# Refining a minibinder against a PaaI family thioesterase

The target was a PaaI family thioesterase from Burkholderiaceae, and the binder was a 63-residue helical miniprotein. All structures here were computed, and every change in binding reflects a model's assessment of the interface rather than a measurement.

Target sequence: MFELSCADLQAICRQVFPPLVQSLELEVTSANGGVVEVRMPITKYTARPDGVMSGQALCSLADTAMVLALTSAIGEFRPIATVDLRVTFMGAVRDTDAIATATVERVGASLAFVSMVVTSQEGRVAVRASATFAMPRESGAKEKAA

Starting binder sequence: SMSIEELVKAVEEEAKKKGNEEMLEQLAQLVENERSGKVPKESAKRIARMYLRFVEKGWFFIQ

The site combined a helix near the target's N-terminus, bearing Asp8, Ala11, Ile12, Arg14 and Gln15, with a loop bearing Glu76, Phe77, Arg78 and Pro79. The binder's second helix met the target's Gln15, its third helix spanned both parts of the site, and its C-terminal tail lay along the target loop. Each round tested a variant of the working design, meaning the best design found up to that point.

## Round 1: I62L

Were the binder to take on I62L, the predicted result would be an improvement in binding. Ile62, in the binder's tail, had rested against the target's Pro79 and Ala81. Leucine kept Pro79 and exchanged Ala81 for Ile80 and Pro136, while the binder's Lys57 gained a salt bridge to the target's Glu76. Leucine branches farther from the backbone than isoleucine, which may have suited this nonpolar patch. The replacement was carried forward.

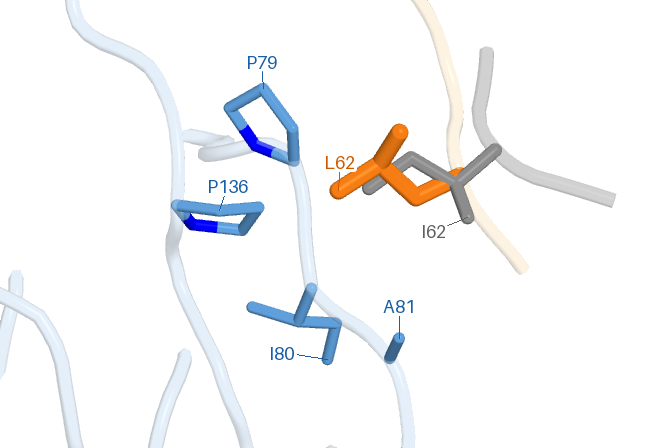
I62L near the target's Pro79, Ile80, Ala81 and Pro136, with the old side chain in gray, the new one in orange and target residues in blue. Each close-up shows one of several predicted models, with close polar atoms joined by dashes; a bond that most other predictions lack is treated as absent in the text.

## Round 2: Y51K + F54Y

The Y51K + F54Y variant was predicted to bind far less tightly than the working design. On the binder's third helix, Tyr51 had hydrogen-bonded to the target's Gln15 and touched Phe77, while Phe54 had covered Phe77, Arg78 and Pro79. The variant could not be placed reliably on the target, so its contacts were unknown. Adding a charge and a hydroxyl beside a largely nonpolar surface was plausibly costly, but the two effects could not be separated. Both replacements were discarded.

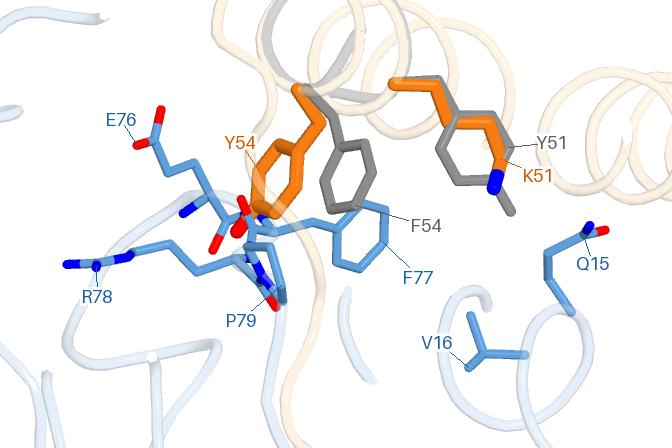
Y51K + F54Y laid onto the earlier design's pose, with the target's Gln15, Val16 and Glu76 to Pro79.

## Round 3: N33S

Introduced into the working design, N33S produced a large loss in predicted binding. Serine, like asparagine, hydrogen-bonded from the second helix to the target's Gln15, but the surrounding contacts changed. The binder's Gln26 lost its backbone hydrogen bond with Gln15, and its Ile47 and Met50 parted from the target's Ile12 and Leu4, respectively. New contacts with the target's Val16 and Phe17 evidently did not compensate. The shorter side chain may have kept its bond only by altering the fit. Asn33 was retained.

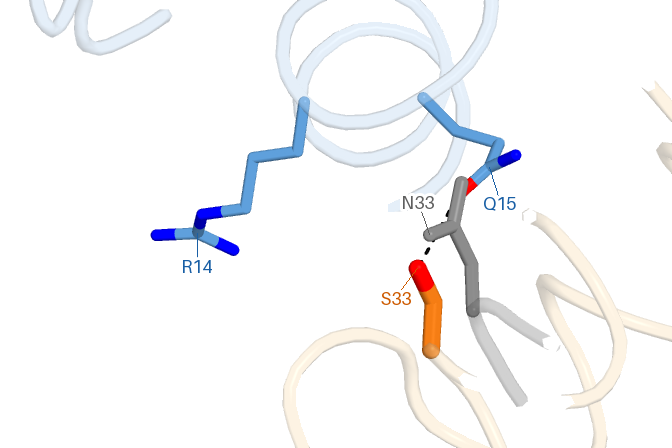
N33S beside the target's Arg14 and Gln15.

## Round 4: F60Y

F60Y was likely a wash, with predicted binding about the same. Either ring at this tail position only grazed the target's Pro79, so the added hydroxyl probably had little to gain or disturb. The working design kept Phe60.

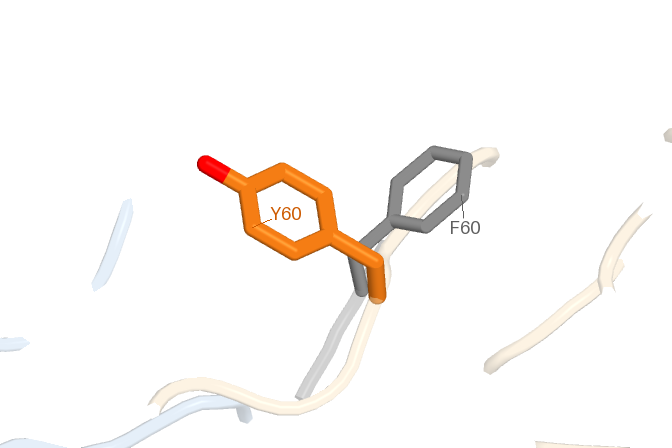
F60Y, with no target residue close enough to be drawn.

## Round 5: K38R

With K38R, the target was expected to be held more weakly. Lys38, in the loop before the binder's third helix, had lain against the target's Arg14. Arginine traded that packing for a backbone hydrogen bond with the same residue. Elsewhere, the binder's Met50 lost the target's Ile12, and the bridge from its Lys57 to Glu76 broke. The bulkier guanidinium group may have unsettled the fit beyond its own position. Lys38 stayed.

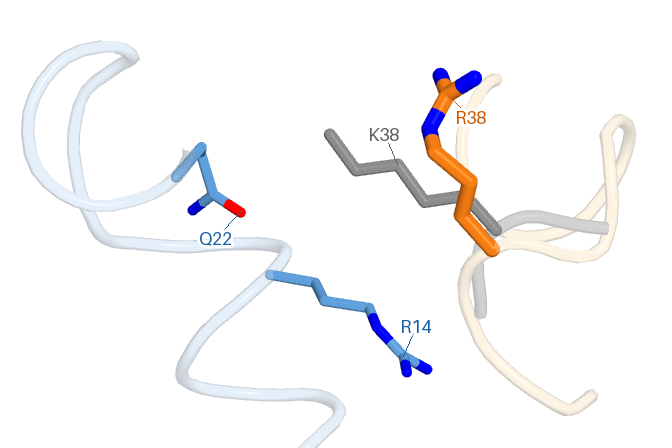
K38R near the target's Arg14 and Gln22.

## Round 6: V39I + Y51F

Had the binder taken on V39I + Y51F, the model indicated, binding would have improved. The binder's loop residue Val39 had touched only the target's Ala11, whereas isoleucine, one carbon larger, also reached Arg14 and Gln15. Phe51 gave up tyrosine's hydrogen bond to Gln15 but stayed against Phe77. At the target's Glu76, the binder's Arg53 gained packing and its Lys57 lost a salt bridge.

Fuller nonpolar contact may have outweighed the lost polar bonds, although neither replacement could be credited alone. Both entered the working design.

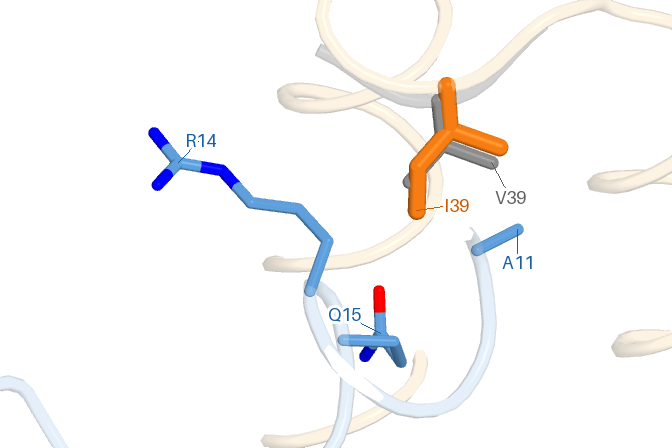
V39I with the target's Ala11, Arg14 and Gln15.

## Round 7: K38F

The modelled complex with the K38F variant was much weaker than that with the working design. Phenylalanine removed a positive charge from beside the target's Arg14, still lay against that residue and added a backbone hydrogen bond to it. However, the binder's third helix lost packing against the target's Leu4, Glu76 and Phe77. Since both arginine and neutral phenylalanine had fared worse than lysine, bulk or shape seemed a better explanation than charge. The replacement was dropped.

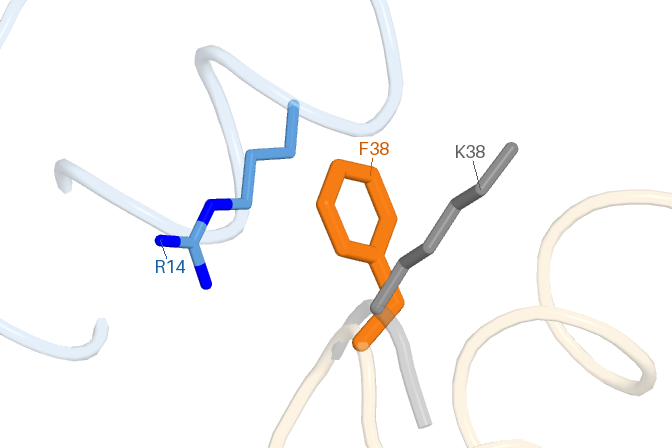
K38F beside the target's Arg14.

## Round 8: Q63N

Placed in the working design, Q63N produced essentially no net change in predicted binding. The binder's terminal Gln63 had lacked a lasting target contact, and the shorter asparagine hydrogen-bonded to the backbone of the target's Ile80. A bond at a mobile chain end may be worth little, because it competes with water and restricts motion. Gln63 remained.

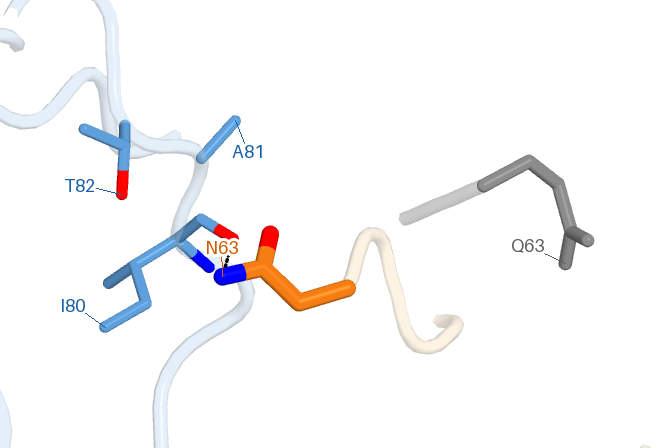
Q63N near the target's Ile80, Ala81 and Thr82, with the old binder laid onto the new pose.

## Round 9: W59E

W59E was likely a severe setback for predicted binding. The broad indole ring of Trp59, in the binder's tail, had covered the target's Arg78, Pro79 and Glu138. Glutamate made no persistent contact, even with the oppositely charged Arg78. The binder shifted, its Ile39 leaving the target's Gln15 and its Met50 leaving Leu4 and Glu76. Tryptophan therefore appeared to anchor the whole pose, and it was kept.

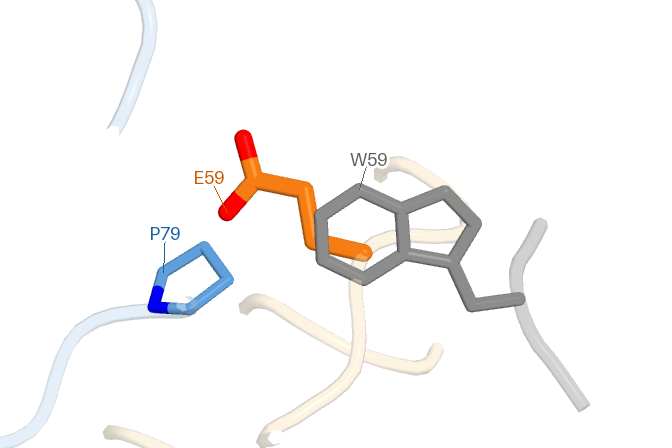
W59E near the target's Pro79, with the old binder laid onto the new pose.

## Round 10: R46K

Should R46K be adopted, the model suggested, the target would be held more tightly. Arg46, on the third helix, had touched the target's Leu4 and Asp8 and formed a salt bridge with the latter. Lysine preserved both interactions with Asp8, let go of Leu4 and hydrogen-bonded to the backbone of Glu3. The binder's Arg49 and Met50 also gained contact with the target's Phe2, although its Arg53 no longer packed against Glu76. The slimmer cation may have let the target's N-terminus settle closer. Lys46 joined the working design.

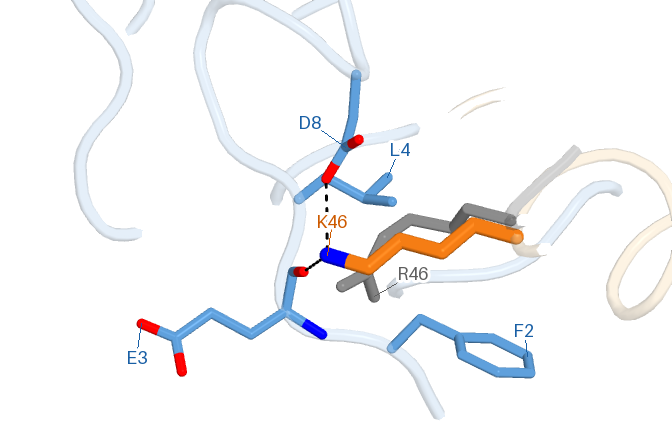
R46K among the target's Phe2, Glu3, Leu4 and Asp8.

## Round 11: F54Y + Q63N

Were the binder to carry F54Y + Q63N, a loss of binding would be expected. Tyr54 kept phenylalanine's contacts with the target's Phe77, Arg78 and Pro79 and added a hydrogen bond to the Phe77 backbone. Asn63 lost glutamine's faint contact with the target's Ile80. Because Q63N alone had been neutral in an earlier design, tyrosine was the likelier cause, perhaps because its hydroxyl crowded a snug site. Neither replacement was kept.

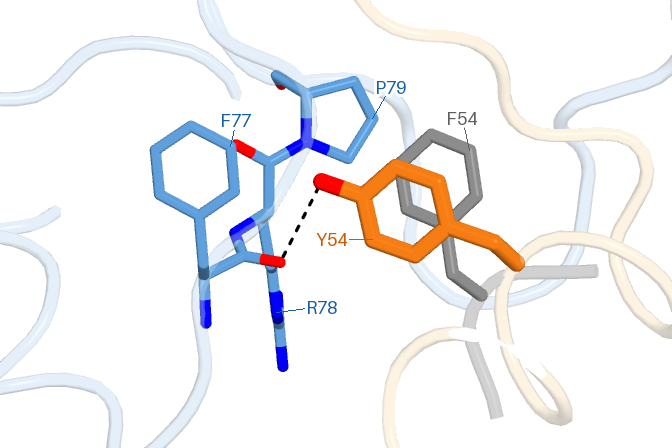
F54Y against the target's Phe77, Arg78 and Pro79.

## Round 12: Q29M

The Q29M variant was computed to bind about as tightly as the working design. Glutamine and methionine at this second-helix position both just brushed the target's Gln15, so their difference in polarity probably mattered little. Gln29 was left in place.

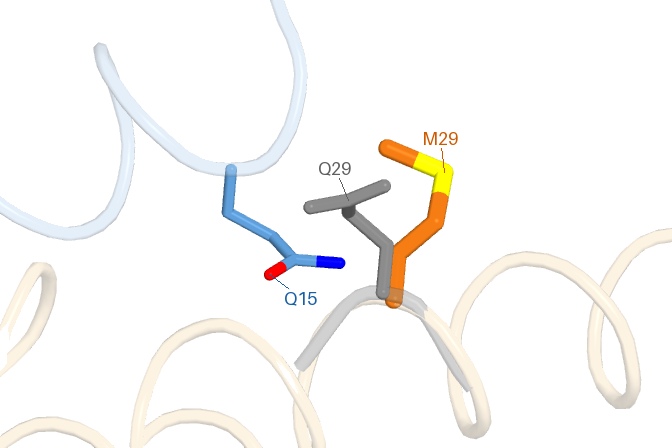
Q29M near the target's Gln15.

## Round 13: Q26W + R49Y

Introduced together, Q26W + R49Y produced a loss in predicted binding. On the second helix, Trp26 kept the backbone hydrogen bond with the target's Gln15 and reached Val16, but gave up glutamine's side-chain bond to Gln15. On the third, Tyr49 rested against the target's Phe2, as arginine had. The missing hydrogen bond was a plausible cause, though a cost from Tyr49 could not be excluded. The pair was set aside.

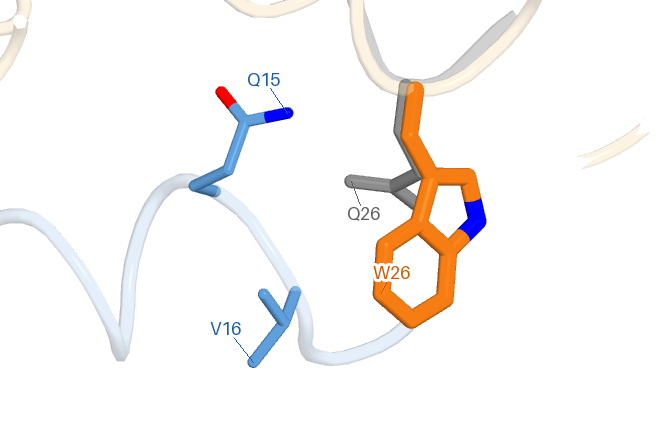
Q26W beside the target's Gln15 and Val16.

## Round 14: K57R + Q63N

K57R + Q63N was likely neutral, leaving predicted binding about the same. Lys57, at the end of the third helix, had formed a salt bridge with the target's Glu138. Arginine bridged both Glu76 and Glu138 and lay against the latter, while Asn63 again lost the slight contact with the target's Ile80. Exposed salt bridges often add little, which might explain the result. The working design was unchanged.

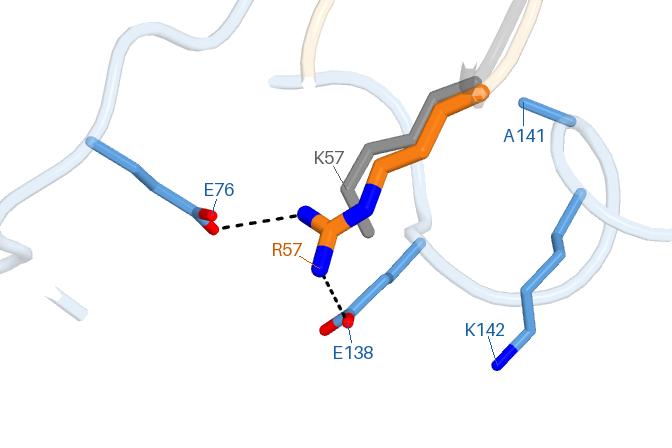
K57R with the target's Glu76, Glu138, Ala141 and Lys142.

## Round 15: F54W

With F54W, the predicted hold on the target was far weaker. Like tyrosine, tryptophan kept the contacts with the target's Phe77, Arg78 and Pro79 and hydrogen-bonded to the Phe77 backbone. The binder's Trp59 gained a bond to the backbone of the target's Arg137, but its Arg53 came close to the like-charged Arg78. The contacts did not fully explain so large a loss, although the results with both larger rings suggested a site sized for phenylalanine. Phe54 was retained.

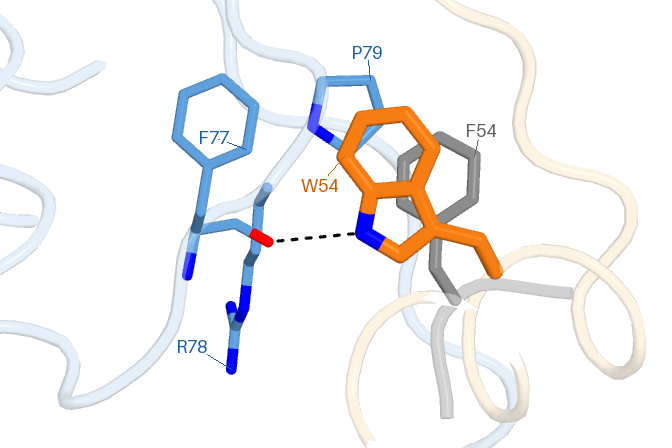
F54W against the target's Phe77, Arg78 and Pro79.

## Round 16: K16R + Q63N

Had the binder taken on K16R + Q63N, predicted binding would have been about the same. Neither lysine nor arginine at position 16, on the binder's first helix, engaged the target, and Asn63 gave up only a marginal contact with the target's Ile80. Both positions seemed too peripheral for these conservative changes to matter, and neither replacement was adopted.

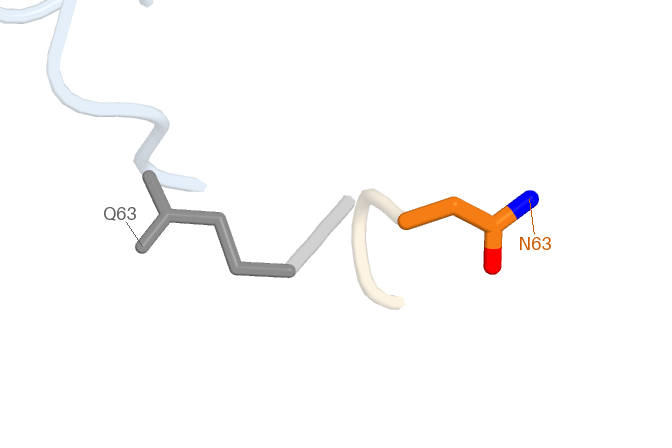
Q63N with the old binder laid onto the new pose and no target residue close enough to be drawn.

## The final design

The best design was the one reached in round 10, carrying V39I + R46K + Y51F + I62L. Its interface was modelled with confidence, and its predicted binding was far better than that of the starting binder.

Final binder sequence: SMSIEELVKAVEEEAKKKGNEEMLEQLAQLVENERSGKIPKESAKKIARMFLRFVEKGWFFLQ

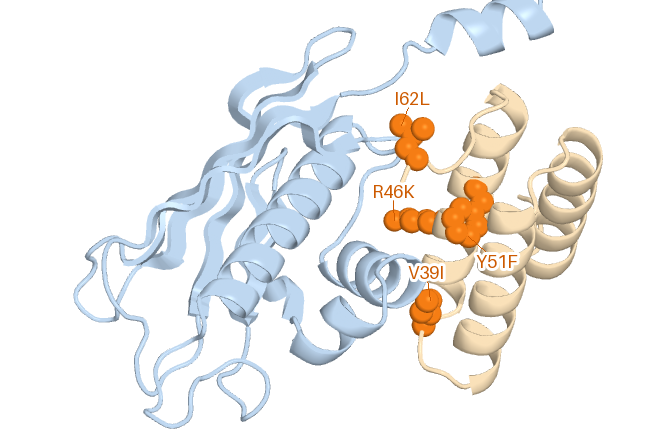
The whole final complex, with the target in pale blue, the binder in pale orange and the side chains that differ from the start as orange spheres.

## What the target asked of a binder

The predictions favored closely fitting nonpolar side chains along the target's loop: the binder's Phe54 over Phe77, Arg78 and Pro79, Trp59 over Arg78 and Pro79, and Leu62 against Pro79 and Ile80. The binder's Ile47 and Met50, never varied, spanned the target's Ile12 and Phe77. Ile39 against the target's helix and Phe51 against Phe77 were favored as a pair.

On the polar side, the predictions favored keeping the binder's Gln26 and Asn33 as hydrogen-bonding partners for the target's Gln15, although Gln26 was never varied alone. They preferred lysine to arginine at binder position 46, opposite the target's Asp8, and lysine to arginine or phenylalanine at position 38, beside Arg14.

The changes to avoid, by these predictions, were larger rings at binder position 54, bulkier residues at 38, serine at 33 and glutamate at 59. Those tried at 16, 29, 57, 60 and 63 made little apparent difference. An added hydrogen bond or salt bridge was no guarantee of better predicted binding, which seemed to depend more on preserving the fit across both the target's helix and its loop.